Mutating a minibinder against a Kineosporiaceae condensation domain-containing protein

The target is a condensation domain-containing protein from Kineosporiaceae, or possibly one domain of it: MGSESLPLWSVTLTVAGEAVDVCEVRAALDRLLAQHPFLSSVRYSATRAELRYWDEARDVDDAAAMALRLWPEHRVSAGLPAWSVAGLEVVDRATVEHRAQATGRHRRGLSARRPRTLDLIGDIAPW

The starting binder: MDARYLSLYLSASGYRLWFPYGGDPDEARPYADIPAEYLAGADEAGFDERFRRLLRRLKAELAR

Computed backbone of the complex, before any changes:
């Protein structure tokens, strides 16, 4: 039972490739989001997409490996274009919170500590 | 040495990986280039282990 609290990682994955009809890209991303309700936001164009989400993983390496597999593993089921990784950033939660404090956010408790949201409100928008 | 951050971006020769462990994130940061083919086939069996092994090697080199 691996439910002991694994660290959380903020993941930003960017993929890019040959142009595809942007309406088809959006439809495929809608399907991906339905399959993976933990995606926080998605931005896209005819040639690239940016996916952001929180991941529970034992370390940054696992979070990065999972992020790199996200697109190719779900291409067929979601109908995603055959794009490849253009960028990846994985940052642990403590660092994200520390940076938020350092940038002048003086109010406490207004960080990623707003869990409740379960509502997969993945926000999908064009660039 | 535990990295709390990983950044990887496409470059002219493949992917460039930054590993800002222990360093000032605003200073020049060490990086490693990896061949683009290394990330090909990420959906194939064995990718996770191969990727973790690569990262472990690069982190050791960048931390020197």
């Amino acid at each position: 039972m691996g439910s002991e609290s694994l660290p959380l990682w903020s993941v930003t994955l960017t993929v890019a490739g040959e142009a595809v009809d942007v309406c088809e890209v959006r439809a495929a991303l809608d399907r991906l989001l339905a399959q993976h309700p933990f995606l926080s936001s998605v931005r896209y164009s005819a040639t690239r997409a940016e996916l952001r989400y929180w991941d529970e993983a034992r370390d940054v390496d696992d979070a990065a490996a999972m992020a790199l597999r996200l697109w190719p593993e779900h291409r067929v089921s979601a109908g995603l274009p055959a794009w490849s990784v253009a960028g990846l950033e994985v940052v642990d939660r403590a660092t994200v919170e520390h940076r938020a404090q350092a940038t002048g956010r003086h109010r406490r408790g207004l960080s990623a500590r707003r869990p409740r949201t379960l509502d997969l409100i993945g926000d999908i928008a064009p660039w | 040495m535990d990295a709390r951050y990983l950044s990887l971006y496409l470059s002219a020769s493949g992917y460039r990986l930054w590993f800002p462990y222990g360093g000032d994130p605003d200073e020049a940061r060490p990086y490693a280039d990896i061949p683009a083919e290394y990330l090909a086939g990420a959906d194939e069996a064995g990718f996770d282990e191969r990727f973790r092994r690569l990262l472990r090697r690069l982190k050791a080199e960048l931390a020197r």

All structures and outcomes here are computer predictions, and none has been checked by experiment.

What does D48P do in the binder's helix? The variant ranks far worse than the starting design, which stays the baseline. D48 forms a salt bridge with target R69, and with proline there the model finds no reliable binding arrangement. Proline cannot donate a backbone hydrogen bond, so it may disturb the helix as well as removing the charge.

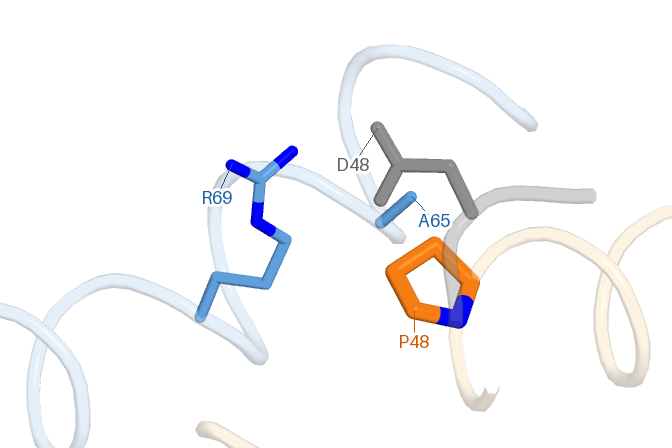
D48P overlaid on the baseline pose, with the old side chain gray, the new one orange, and target A65 and R69 blue. Each close-up shows one of several predicted models, with close polar atoms joined by dashes; only those that persist from model to model count as bonds in the text.

How does F51H, further along the helix, compare? It is predicted to bind much more weakly. F51 rests against target A64, A65 and L68, whereas the histidine variant cannot be placed with confidence. A smaller, more polar ring probably suits this nonpolar patch poorly.

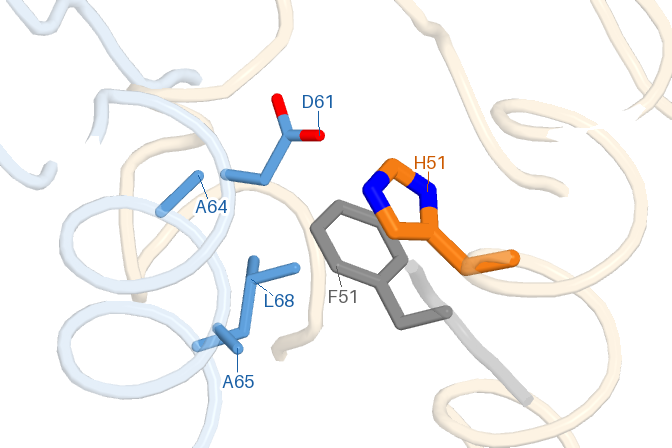
F51H overlaid on the baseline pose, beside target A64, A65 and L68.

What comes of pairing L8I with L55A? Predicted affinity is far lower. In the baseline, L8 in the binder's first strand makes a backbone hydrogen bond with target L88, and helix residue L55 leans on target D61. The variant has no dependable pose. Alanine may leave a packing gap, but the pair does not separate the two effects.

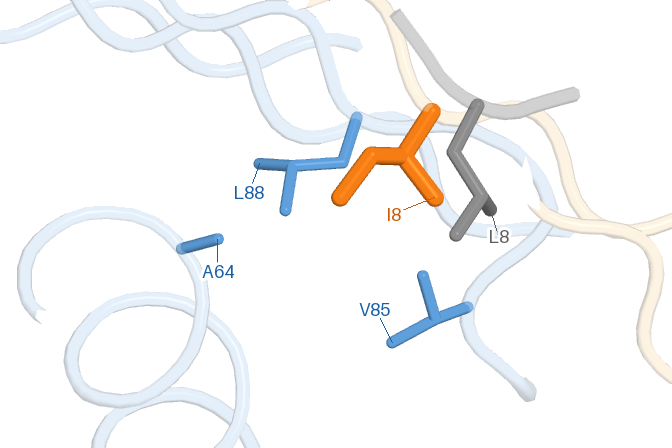
L8I with target A64, V85 and L88.

Suppose the first strand takes L6Y and L8N? The result is greatly inferior by the score. Binder L6 touches target A64 and L88 and pairs its backbone with target V90, next to the bond made by binder L8. No convincing complex emerges after the change. Tyrosine might crowd the site and asparagine might bury a polar group, and either could unsettle the strand pairing.

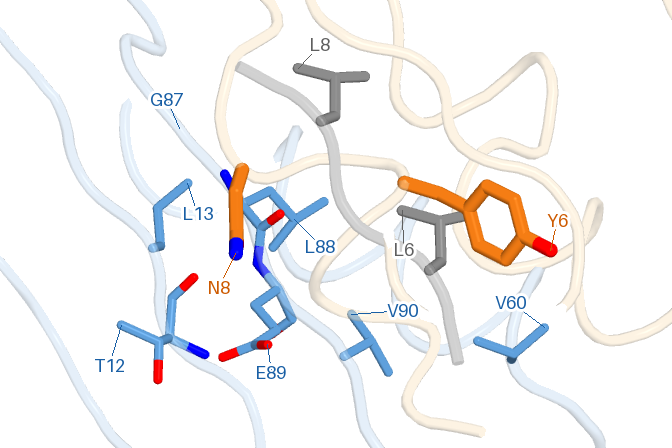
L6Y and L8N overlaid on the baseline pose, near target V60, L88 and V90.

What about L6I with L10A in the same strand? This variant ranks better and becomes the baseline. I6 keeps the backbone bond to target V90 and the contact with A64, while trading target L88 for V60. A10, like the leucine before it, touches target A86 and bonds to its backbone, so a long side chain appears unnecessary there. Isoleucine's preference for strands may help, though neither mutation can be credited alone.

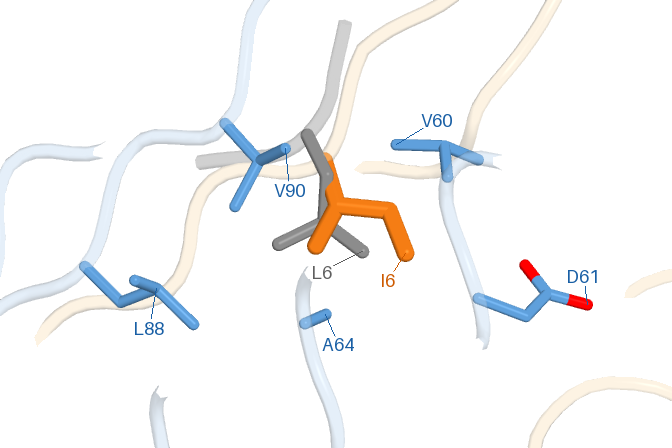
L6I among target V60, A64, L88 and V90.

Does D24Y, in a binder loop, make a difference? The ranking is about the same, and the mutation is not kept. Neither residue holds a lasting contact with the target, which fits the flat result. Elsewhere, binder R52 gains a salt bridge with target D59, to no evident benefit.

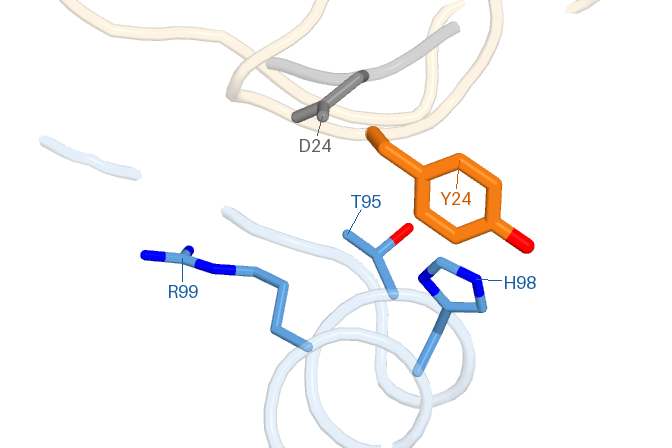
D24Y with target T95, H98 and R99.

How do the loop mutations R4Y and D43M fare together? The variant is predicted to bind far more weakly. R4 makes a backbone hydrogen bond with target D92, and D43 lies against target P72 and E73. With both replaced, the binder's placement becomes uncertain. Tyrosine could in principle make the same backbone bond, so the contacts do not reveal the cause.

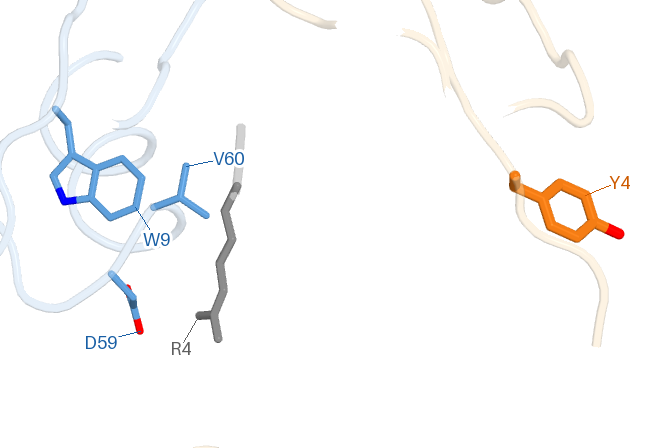
R4Y overlaid on the baseline pose, with target W9, D59 and V60.

What follows from P25D plus K59L? The pair ranks much worse. Loop residue P25 touches target R99, and helix residue K59 forms a salt bridge with target D61, but the variant yields no trustworthy pose. Leucine cannot pair with an acid, and losing proline may loosen the loop. Either could contribute.

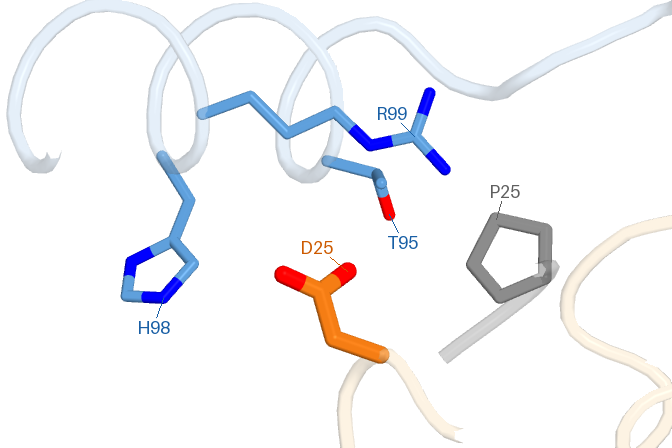
P25D overlaid on the baseline pose, near target T95, H98 and R99.

What happens with F47M in the helix? Predicted affinity is much lower. F47 lies against both L68 and R69 of the target, while methionine reaches only L68. The binder shifts, and its L39, A42 and D43 lose contact with target L68, R69 and P72 respectively, although its P25 now meets target T95. The broad, rigid ring seems to seat the neighboring loop in a way that a flexible chain cannot.

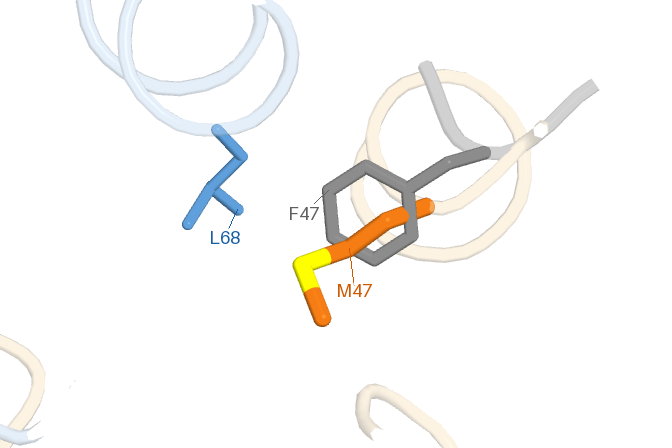
F47M beside target L68, with the old binder overlaid on the new pose.

And F51I, one turn along? It is far inferior by the score. Of the target residues under the ring, A64, A65 and L68, isoleucine retains only A65, and binder D43 also loses target P72. Taken with F51H, this suggests that the position needs both the reach and the nonpolar face of phenylalanine.

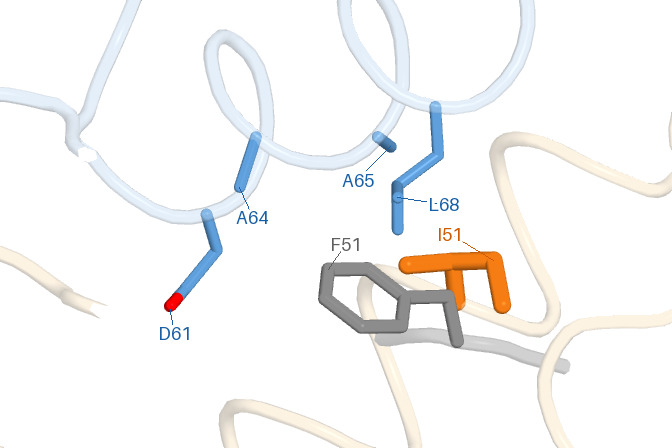
F51I with target D61, A64, A65 and L68.

How does L8I behave by itself? The variant is predicted to bind more tightly, and L8I joins the baseline. Both residues touch target L88 and bond to its backbone, and binder L39 actually loses its packing against target L68, so the contacts leave the gain unexplained. A beta-branched side chain may steady the strand. The result casts suspicion on L55A in the earlier pair, although that pair was made on a different baseline.

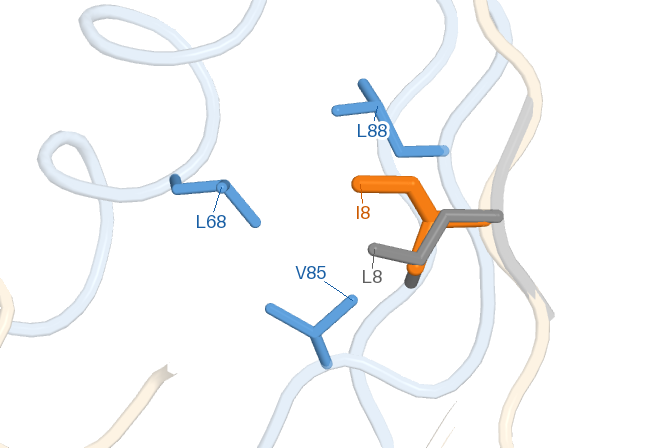
L8I beside target L68, V85 and L88.

What is the effect of Y15V in the binder's second strand? It ranks far worse. Y15 rests on target V85 and hydrogen bonds to its backbone, and without it the model cannot dock the binder reliably. Valine is shorter and has no hydroxyl, so it probably supplies neither interaction.

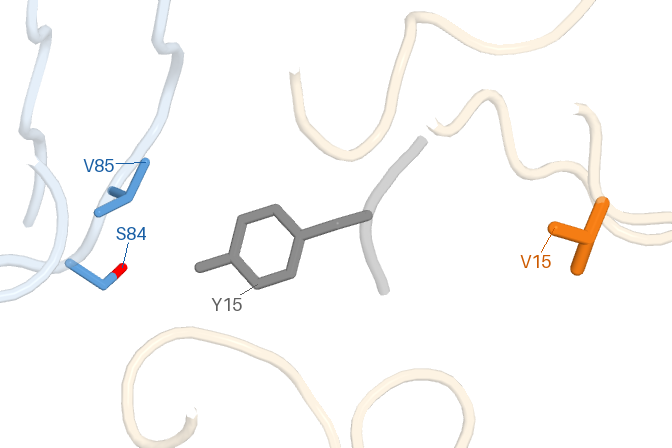
Y15V overlaid on the baseline pose, next to target S84 and V85.

Where does M1E with L39Y land? Predicted affinity is far lower, and no credible pose appears. Binder M1 has no stable target contact and L39 only grazes target L68, so lost contacts hardly explain the drop. The larger tyrosine may not fit in the loop, but an effect of the new charge cannot be excluded.

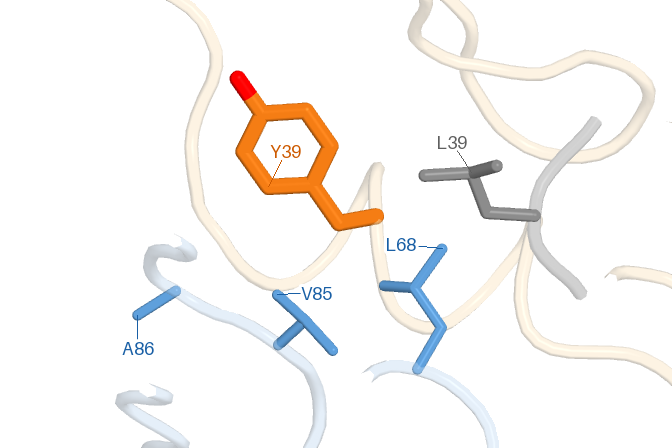
L39Y overlaid on the baseline pose, with target L68, V85 and A86.

What if Y9E is combined with R52K? The variant is roughly level by the score, so the baseline stands. Y9 touches target G87 and E89 and hydrogen bonds to the latter, while E9 merely brushes target A86. R52 forms salt bridges with target D59 and D62 but sits near the like charge of target R58. K52 loses both the D59 bridge and that close approach, keeps the D62 bridge and touches target D61. The changes may each be minor, or they may offset one another.

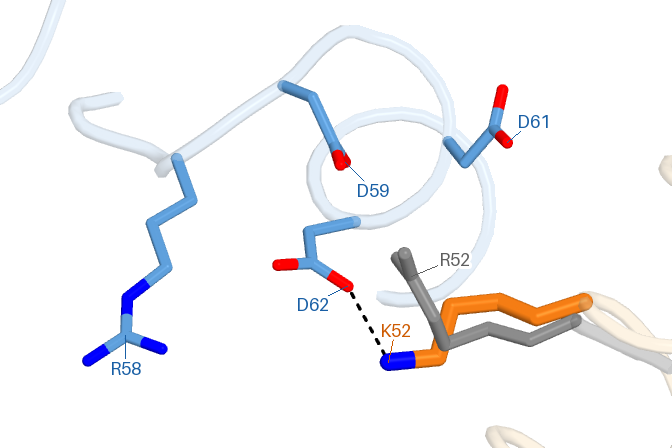
R52K among target R58, D59, D61 and D62.

How do M1P and D48V perform? Together they are superior by the score, and both enter the baseline. Position 1 has no persistent target contact before or after. V48 gives up the salt bridge with target R69 and settles against A65. Meanwhile binder L39 and A42 gain contact with target L68, and the A42 backbone hydrogen bonds to target R69. Valine plausibly extends the nonpolar patch and frees that arginine for the loop, though its effect is not isolated. The salt bridge is evidently dispensable, which points to proline itself as the trouble in D48P.

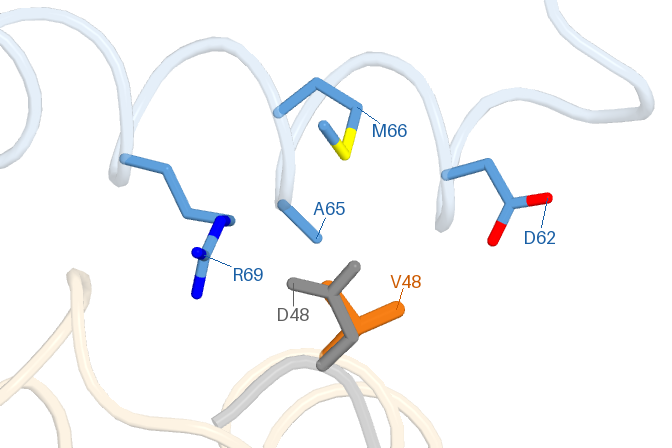
D48V with target D62, A65, M66 and R69.

What does S7L do alongside D24Y? Predicted affinity is essentially unchanged, and neither mutation is carried forward. S7 hydrogen bonds to target E89, whereas leucine simply lies against it. Y24 now touches target R99, where aspartate had no regular partner. An added contact need not bring a net gain.

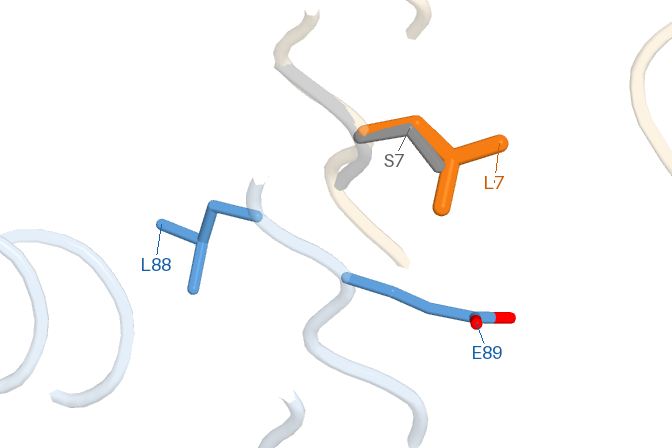
S7L beside target L88 and E89.

How does the helix respond to L55Y? The variant is predicted to bind much more weakly and is set aside. L55 sits against target D61, and tyrosine leaves the binder without a well-defined placement. The ring may be too bulky. Since the variant containing L55A also fares badly, the site may prefer a medium-sized side chain.

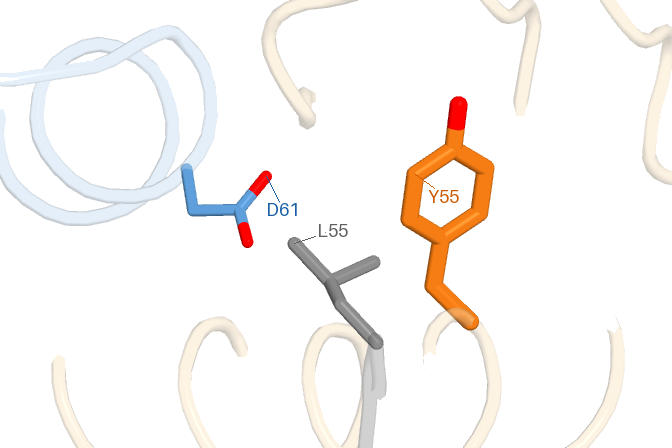
L55Y overlaid on the baseline pose, next to target D61.

The best design carries M1P, L6I, L8I, L10A and D48V, has a confidently predicted interface, and ranks far better than the start: PDARYISIYASASGYRLWFPYGGDPDEARPYADIPAEYLAGADEAGFVERFRRLLRRLKAELAR

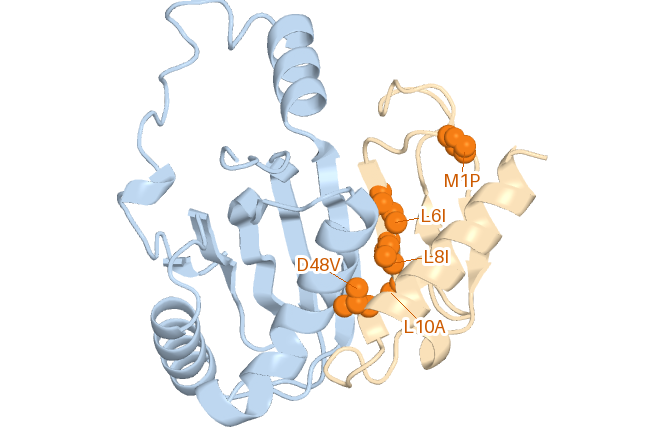
The final complex, with the target pale blue, the binder pale orange, and side chains that differ from the start as orange spheres.

The predictions favor a binder strand whose positions 4, 6, 8 and 10 pair with the backbone of target D92, V90, L88 and A86. Isoleucine suits position 8, and isoleucine at 6 with alanine at 10 is favored as a pair. Beside this strand, binder Y15 offers target V85 both a ring and a hydrogen bond.

Against the target's helical patch of A64, A65 and L68, the predictions favor phenylalanine at binder positions 47 and 51. They also favor valine at 48, tested only with M1P, which leaves target R69 bonding to the binder's loop backbone. Facing the acidic target residues D59, D61 and D62, the best design keeps positive side chains at 52 and 59 and a leucine at 55.

The changes to avoid, by these predictions, are proline at 48, smaller or more polar replacements for the phenylalanines, valine at 15 and tyrosine at 55. Tyrosine at 4, 6 or 39 is also suspect, although each appears only alongside a second mutation.